Side-chain replacements in a nanobody designed against an Onchocercidae glycosyltransferase family protein

An arginine on one of the target's helices stood out in the modelled binding site, where the starting nanobody met it with a salt bridge, a backbone hydrogen bond and two aromatic rings. The target was a core-2/I-branching beta-1,6-N-acetylglucosaminyltransferase family protein from Onchocercidae, possibly a single domain of it. All structures and outcomes were computed, with each change judged by a model's score for the interface and none by measurement.

Target sequence: MPQINKYVVTVNRSSDKHWDTSCKAIRQRGFYPEMPFSSAEKNFPIAFIRIVYKDFHLQELLFNLMYAPQNFYCYALDAKSTPLFHSQMRNLSKCFPNVLLTEREYEVDSAGHNMSRSFLECLRVVRRLLGWKYAILLQVSLFH

Starting nanobody sequence: EVQLVESGGGLVQAGGSLRLSCVASGIIVSLYVLAWYRQPPGNERDWVATINGEFTYYADSVKGRFTVSRDNAKNTLYLQMNSLEPEDTATYYCWDPKSDIWGQGTLVTVSS

This is the structural model for those sequences.
């Protein structure tokens, strides 16, 4: 869609392919506590559902800012995402047990086509991990 | 290739205890989120418990009676089941959500 391309901020950074996404590098760049701030948080996991397609630095930053070890993070990658972005997100998932990726991917455009399909793929993953009792919360990020 | 093998099922009297094992290969148990499910005879699979690092989550029907743990040296996930009742009769499965691989199951029968 031509209109979609007008709103895409292209990050032309040589750092994208030089950005070390090994687990060691990810954990060194951020703060990822092994314990929740309180015992009460232990019993109240939150599941985050994110639909993403680019800019691993931003995804990593947002993940770190919202990270708590008791939580779950499901990412549905847009089918249009580059192989590099797929590889970077797979590395994040390998690094954190509570980060999951959907197997089915859809093209999601600025008009929101297939957004509900991508959300439902993650909801199925999260529901199967926590049952209906604990499943809450989404954040959707769509940048083309 | 991910493989999960459950064992430790059997016949036990109500009020008894049993420990199930899930031996994993192709993954490292301590680095994965894993879950226990059960399928009562003639019914769908029901969620039992999930382990995420040091965090464990339980279905209300088993909370306080069942405990998930692991032995990293044996790459094995455990389900300790106490105060068993006939409604706990089911085939028990472990599940890896990242690969969507299930074990073949182990049957637990609780008699009155």
């Amino acid at each position: 869609m031509p209109q979609i391309n007008k709103y895409v901020v292209t990050v032309n950074r040589s750092s994208d392919k030089h950005w070390d996404t090994s687990c060691k590098a990810i954990r060194q760049r951020g703060f990822y506590p092994e314990m929740p701030f309180s015992s009460a948080e232990k019993n109240f996991p939150i599941a985050f559902i994110r639909i993403v397609y680019k800019d691993f630095h931003l995804q990593e930053l947002l993940f770190n800012l919202m990270y708590a070890p008791q939580n779950f993070y499901c990412y549905a990658l847009d089918a249009k995402s580059t192989p590099l972005f797929h590889s970077q997100m797979r590395n994040l998932s390998k690094c954190f047990p509570n980060v999951l990726l959907t197997e089915r991917e859809y093209e999601v455009d600025s008009a929101g086509h297939n957004m509900s399909r991508s959300f439902l793929e993650c909801l199925r993953v999260v529901r199967r991990l926590l049952g209906w009792k604990y499943a809450i919360l989404l954040q959707v990020s769509l940048f083309h | 290739e991910v493989q999960l093998v459950e064992s430790g099922g059997g016949l036990v009297q109500a009020g008894g205890s049993l420990r199930l094992s899930c031996v994993a290969s192709g993954i490292i148990v301590s680095l994965y989120v894993l879950a226990w499910y059960r399928q009562p005879p003639g019914n769908e699979r029901d969620w039992v418990a999930t382990i995420n690092g040091e965090f464990t989550y339980y279905a209300d029907s088993v909370k306080g009676r069942f405990t998930v743990s692991r032995d990293n040296a044996k790459n094995t996930l455990y389900l300790q089941m106490n105060s068993l009742e006939p409604e706990d009769t089911a085939t028990y499965y472990c599940w890896d959500p990242k690969s969507d691989i299930w074990g073949q199951g182990t049957l637990v029968t609780v008699s009155s």

Numbering is sequential along each chain, without an antibody scheme. That arginine, target R128, met binder Y37, W95 and D100, while neighbouring target L129 lay against binder V33, W47, T50, W95 and P97. Each variant was made from, and compared with, the best design so far, called the parent sequence. All replacements were in the binder.

Variant 1. L to W at position 31 (CDR1), with K to Y at position 98 (CDR3), gave a large predicted loss. In the parent, L31 only grazed target P97, whereas K98 hydrogen-bonded to the backbone of target S93 and F96 and lay against target P97 and L100. The variant could not be placed reliably, and the two effects could not be separated.

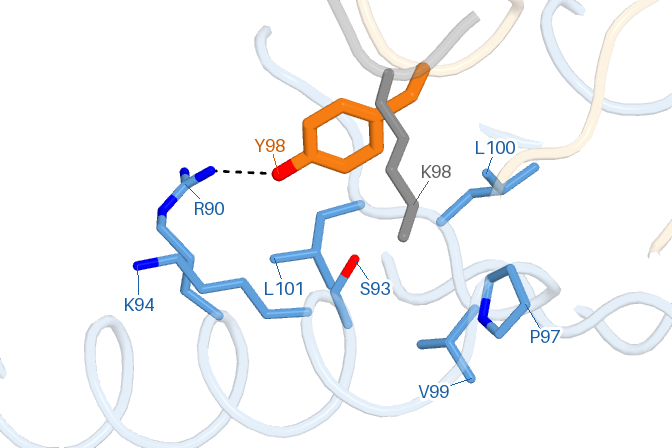
K to Y at position 98 near target S93, P97 and L100, with the old side chain gray, the new one orange and target residues blue. Throughout, dashed lines are the polar contacts of just the one model drawn; the text follows the consensus of the predictions, so the two can differ.

Variant 2. V to N at position 33 (CDR1) and Y to L at position 57 (CDR2) together ranked far lower. V33 had rested on nonpolar target F72, P97 and L129. Y57 had contacted target P45, F72 and L130 and hydrogen-bonded to the Q70 backbone. No dependable binding mode emerged. A polar amide among hydrophobic groups and the missing aromatic ring were both plausible causes.

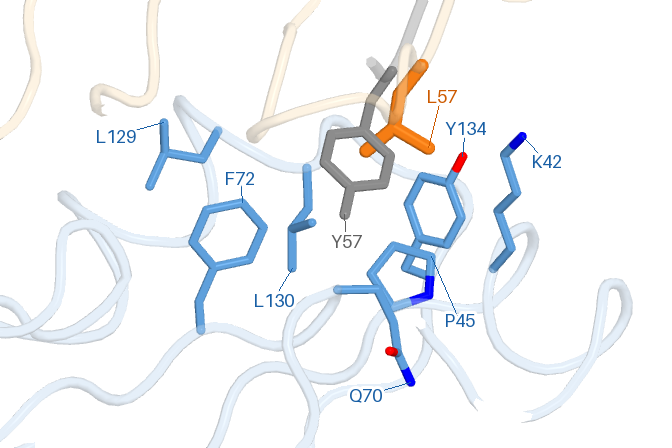
Y to L at position 57, with target P45, Q70, F72 and L130.

Variant 3. With A to V at position 35 (CDR1), predicted affinity rose. A35 had made no consistent contact, and V35 just reached target R128 and L129. Elsewhere, binder T50 stopped packing on target L129, and binder Y57 lost its contacts with Q70 and F72. The larger side chain may have filled space beside the helix, although the contacts did not clearly explain the gain. This variant became the parent sequence.

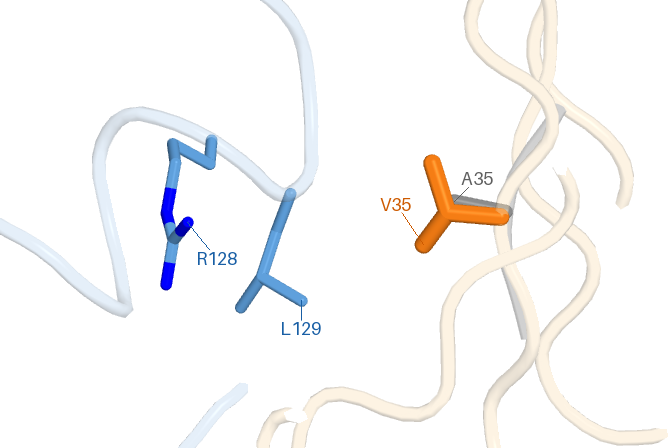
A to V at position 35, with target R128 and L129.

Variant 4. K to I at position 98 (CDR3), alone, was far inferior by the score. The model found no convincing arrangement of the complex. Lysine had reached the backbone of target S93 and F96, near the end of a helix, where exposed carbonyls typically welcome a positively charged donor. Isoleucine cannot supply such bonds, which probably explained the loss.

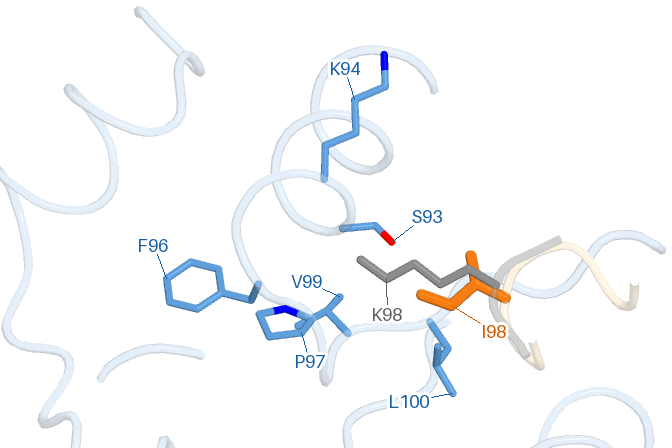
K to I at position 98, laid onto the parent's pose, with target S93, F96, P97 and L100.

Variant 5. Y to R at position 32 (CDR1), with Y to W at position 58 (CDR2), produced a predicted gain. R32 brushed target P97 as Y32 had, and W58 gave up a marginal contact with target K133. Binder F55 gained target M35 but lost Q70, binder W95 gained V125, and binder N52 lost F72. Any benefit was probably indirect, and could not be assigned to either replacement. Both entered the parent sequence.

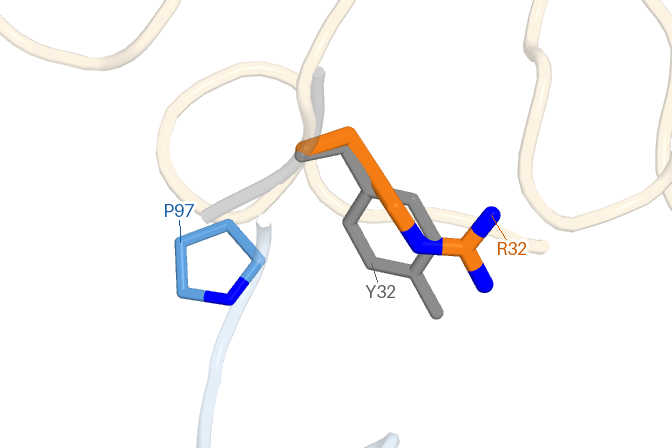
Y to R at position 32, with target P97.

Variant 6. For Y to L at position 57 (CDR2), alone, the predicted effect was strongly negative. In this parent, Y57 hydrogen-bonded to the backbone of target K42 and lay against P45 and L130. Leucine kept only P45, and binder T50 also lost target L130. The position appeared to need both the reach to touch L130 and a donor for K42.

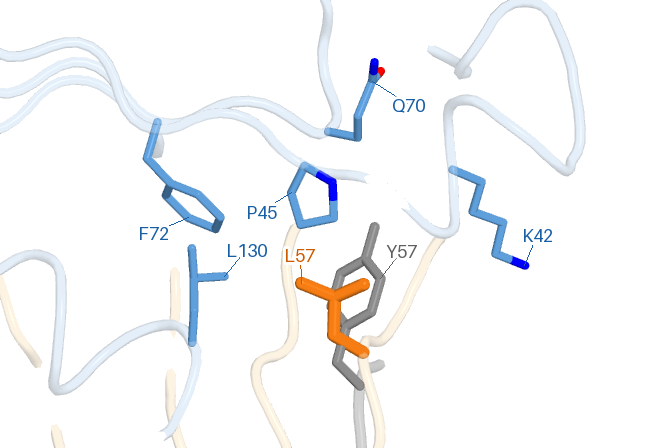
Y to L at position 57, with target K42, P45 and L130.

Variant 7. Predicted affinity fell sharply with F to W at position 55 (CDR2) and K to L at position 98 (CDR3). W55 kept the same target partners as phenylalanine: M35, P36, K42 and P69. L98 touched target L100 and L101 but lost the lysine's backbone bonds to S93, F96 and V99, and the bond from binder Y57 to K42 also disappeared. Given variant 4, losing lysine was the likelier cause.

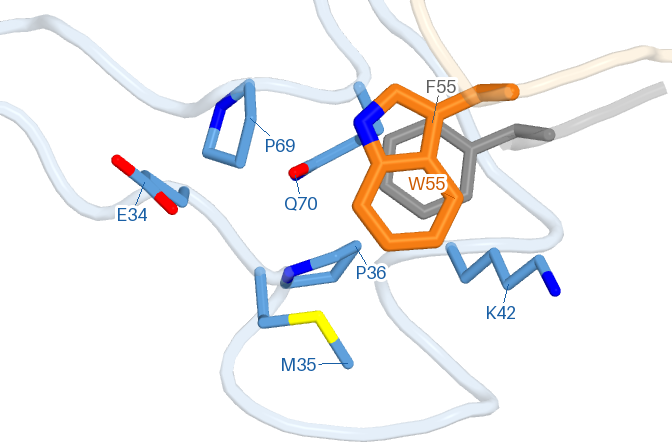
F to W at position 55, with target M35, P36, K42 and P69.

Variant 8. F to Y at position 55 (CDR2), paired with P to A at position 97 (CDR3), ranked lower. Y55 formed a hydrogen bond to the backbone of target E34 but left M35 and P69. A97 kept target L100 and lost L129. The new bond apparently did not repay the reduced nonpolar contact, though either replacement could have been responsible.

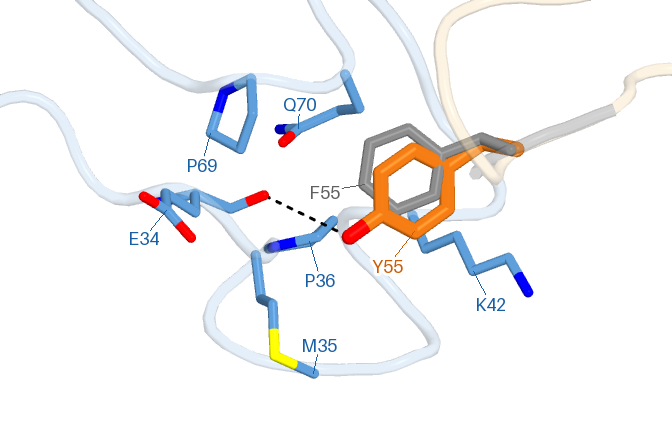
F to Y at position 55, with target E34, M35, P36 and P69.

Variant 9. A large predicted loss followed Y to F at position 57 (CDR2) and W to I at position 95 (CDR3). F57, lacking the hydroxyl, lay against target P45, Q70 and F72 without the K42 bond or the L130 contact. W95 had covered target V125, R128 and L129, whereas I95 made no lasting contact. Binder Y37 also lost its backbone bond to R128, so two parts of the interface were disturbed at once.

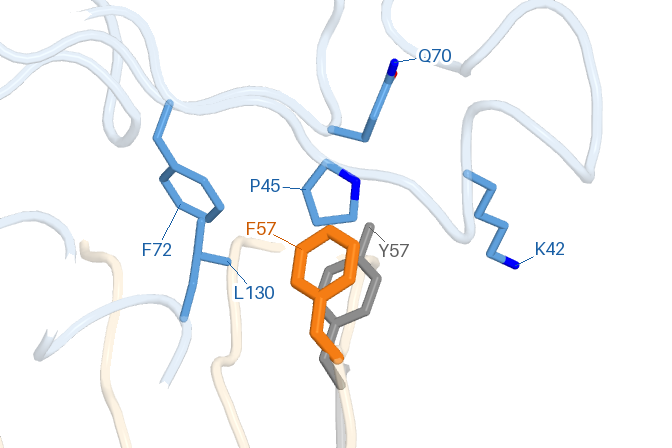
Y to F at position 57, with target K42, P45, Q70, F72 and L130.

Variant 10. Y to R at position 57 (CDR2), with P to V at position 97 (CDR3), proved far inferior by the score. V97 preserved the proline's contacts with target L100 and L129. R57 kept target P45, lost K42 and L130, and brought its positive charge close to target K133. This pointed to position 57, although removing proline could also have loosened CDR3.

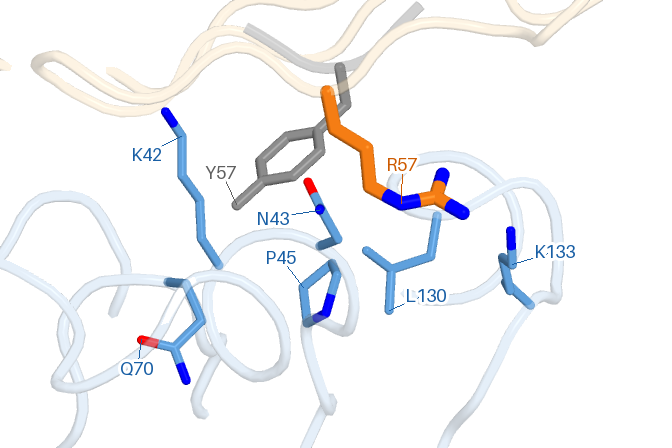
Y to R at position 57, with target K42, P45, L130 and K133.

Variant 11. K to V at position 98 and D to E at position 100, both in CDR3, lowered predicted affinity steeply. V98 touched target L100 but made none of the lysine's backbone bonds. D100 had formed salt bridges with target R124 and R128, whereas the longer E100 kept only R124 and approached the like-charged target E121. Both changes plausibly contributed.

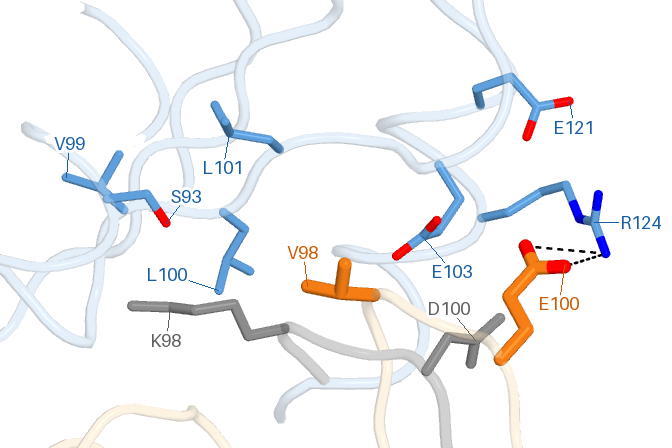
K to V at position 98 and D to E at position 100, with target S93, L100, E121 and R124.

Variant 12. The predicted effect of F to Y at position 55 and Y to N at position 57, both in CDR2, was negative. Y55 again bonded to the target E34 backbone and lost M35. N57 retained only target P45, presumably being too short for K42 and L130. The contacts did not explain why this loss was milder than with leucine alone at position 57.

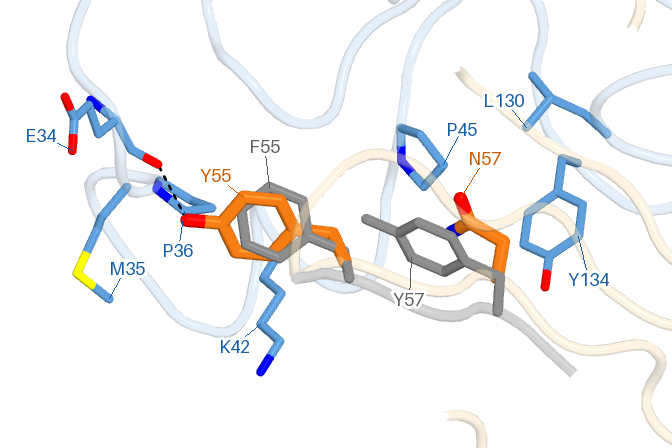
F to Y at position 55 and Y to N at position 57, with target E34, M35, K42, P45 and L130.

Variant 13. Y to W at position 57 (CDR2), with D to R at position 100 (CDR3), was superior by the score. W57 kept the target K42 bond and L130 contact, exchanging P45 for Q70, F72 and Y134, while binder T56 added a backbone bond to K42. An indole offers both a donor and a broad face. R100 gave up the salt bridges to target R124 and R128, instead bonding to the L101 backbone and lying against E103 and V125. Neither replacement was tested alone, and both joined the parent sequence.

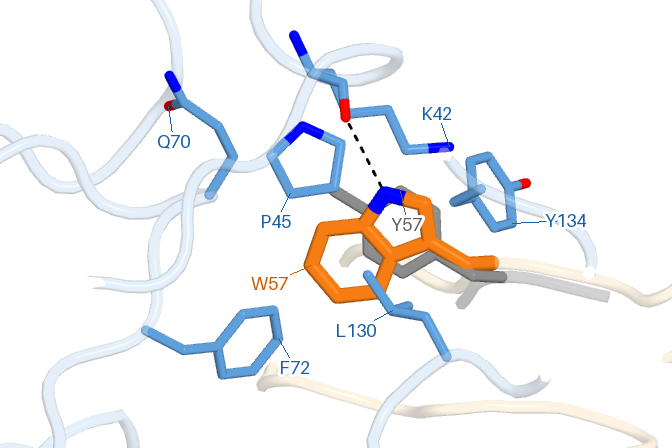
Y to W at position 57, with target K42, Q70, F72, L130 and Y134.

Variant 14. W to Y at position 95 and R to Q at position 100, both in CDR3, left predicted affinity essentially unchanged. Y95 stayed against target R128 but lost V125. Q100 lost the L101 bond and only skimmed target E103, V125 and R128. This suggested that a smaller ring sufficed at position 95 and that the contacts of R100 were dispensable. The parent sequence was retained.

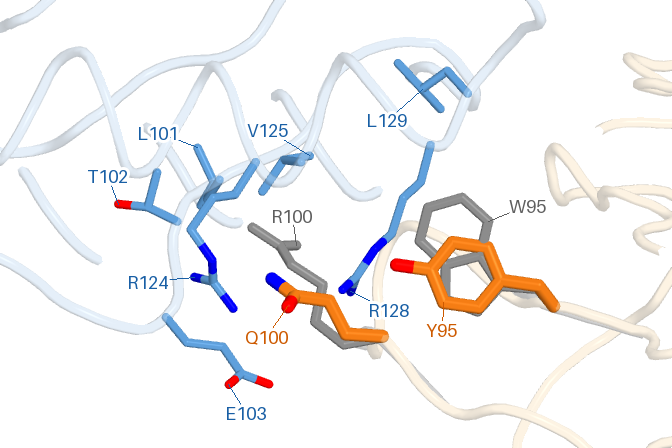
W to Y at position 95 and R to Q at position 100, with target L101, E103, V125 and R128.

Variant 15. R to N at position 32 (CDR1), with A to S at position 59 (CDR2), gave a predicted loss. N32 sat more firmly against target P97 than arginine had, while S59 lost a faint contact with target K133. These small differences did not account for the outcome.

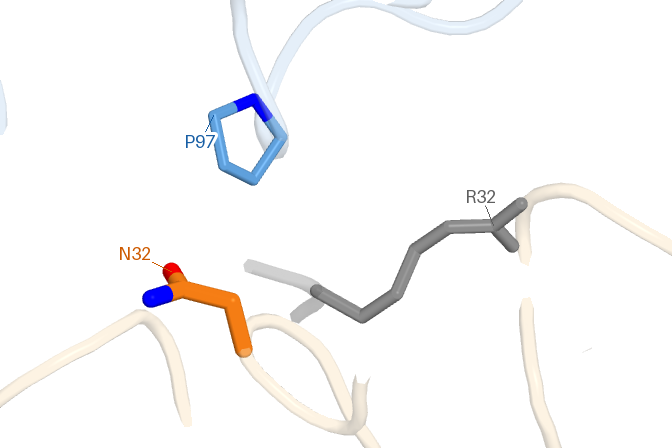
R to N at position 32, with target P97.

Variant 16. T to D at position 50 (CDR2) and S to Y at position 99 (CDR3) ranked much lower. T50 had hydrogen-bonded to the backbone of target L129 and contacted L130, while S99 lay at the edge, near target E103. The variant's placement was uncertain. Aspartate cannot normally donate to a carbonyl and is costly to bury beside leucines, making it the likelier, though unproven, cause.

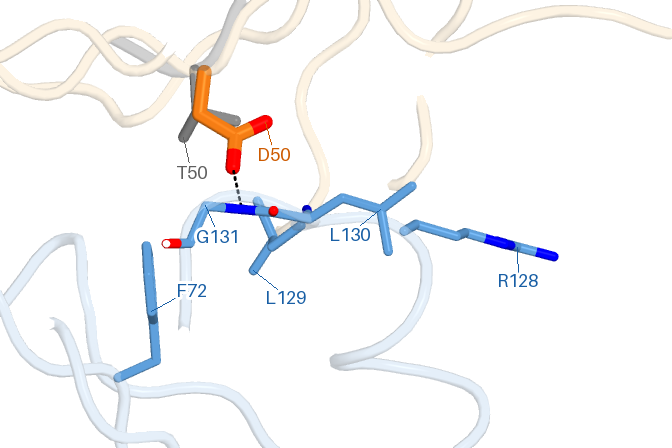
T to D at position 50, with target L129 and L130.

Variant 17. With P to M at position 97 and K to Y at position 98, both in CDR3, predicted affinity dropped heavily. Binder P97 had rested on target L100 and L129, and K98 had bonded to the backbone of target S93 and F96. No reliable complex was obtained. The outcome matched every other removal of this lysine, leaving the methionine's own effect unknown.

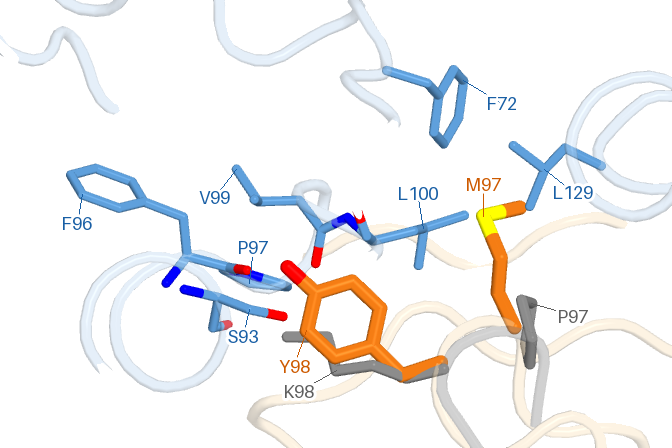
P to M at position 97 and K to Y at position 98, laid onto the parent's pose, with target S93, F96, L100 and L129.

Variant 13 was the best design overall, ranking far higher than the start, with a confidently predicted interface. It carried R32, V35, W57, W58 and R100.

Final nanobody sequence: EVQLVESGGGLVQAGGSLRLSCVASGIIVSLRVLVWYRQPPGNERDWVATINGEFTWWADSVKGRFTVSRDNAKNTLYLQMNSLEPEDTATYYCWDPKSRIWGQGTLVTVSS

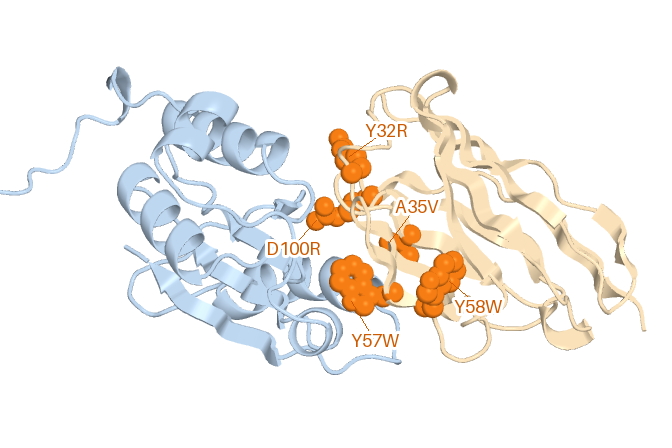
The final complex, with the target pale blue, the binder pale orange and side chains that differ from the start as orange spheres.

The predictions favored a binder that paired hydrogen bonds to the target's backbone with nonpolar packing. The clearest preferences were lysine at binder position 98, bonding to target S93 and F96, and a large aromatic donor, tryptophan or tyrosine, at position 57, spanning target K42 and L130. Valine was preferred to alanine at position 35. With less direct evidence, they favored an aromatic ring at position 95 against target R128, threonine at position 50 for the L129 backbone, and nonpolar V33, F55 and P97 against the target's hydrophobic patches. Framework Y37 and W47 also contacted the target but were never varied. Position 100 did not need a salt bridge, and the benefit of R32 and W58 remained unexplained.

The predictions argued against hydrophobic or aromatic replacements for K98 and against side chains at position 57 that lost K42 and L130. On the evidence of paired replacements only, they also disfavored asparagine at position 33, aspartate at position 50, tyrosine at position 55 and isoleucine at position 95.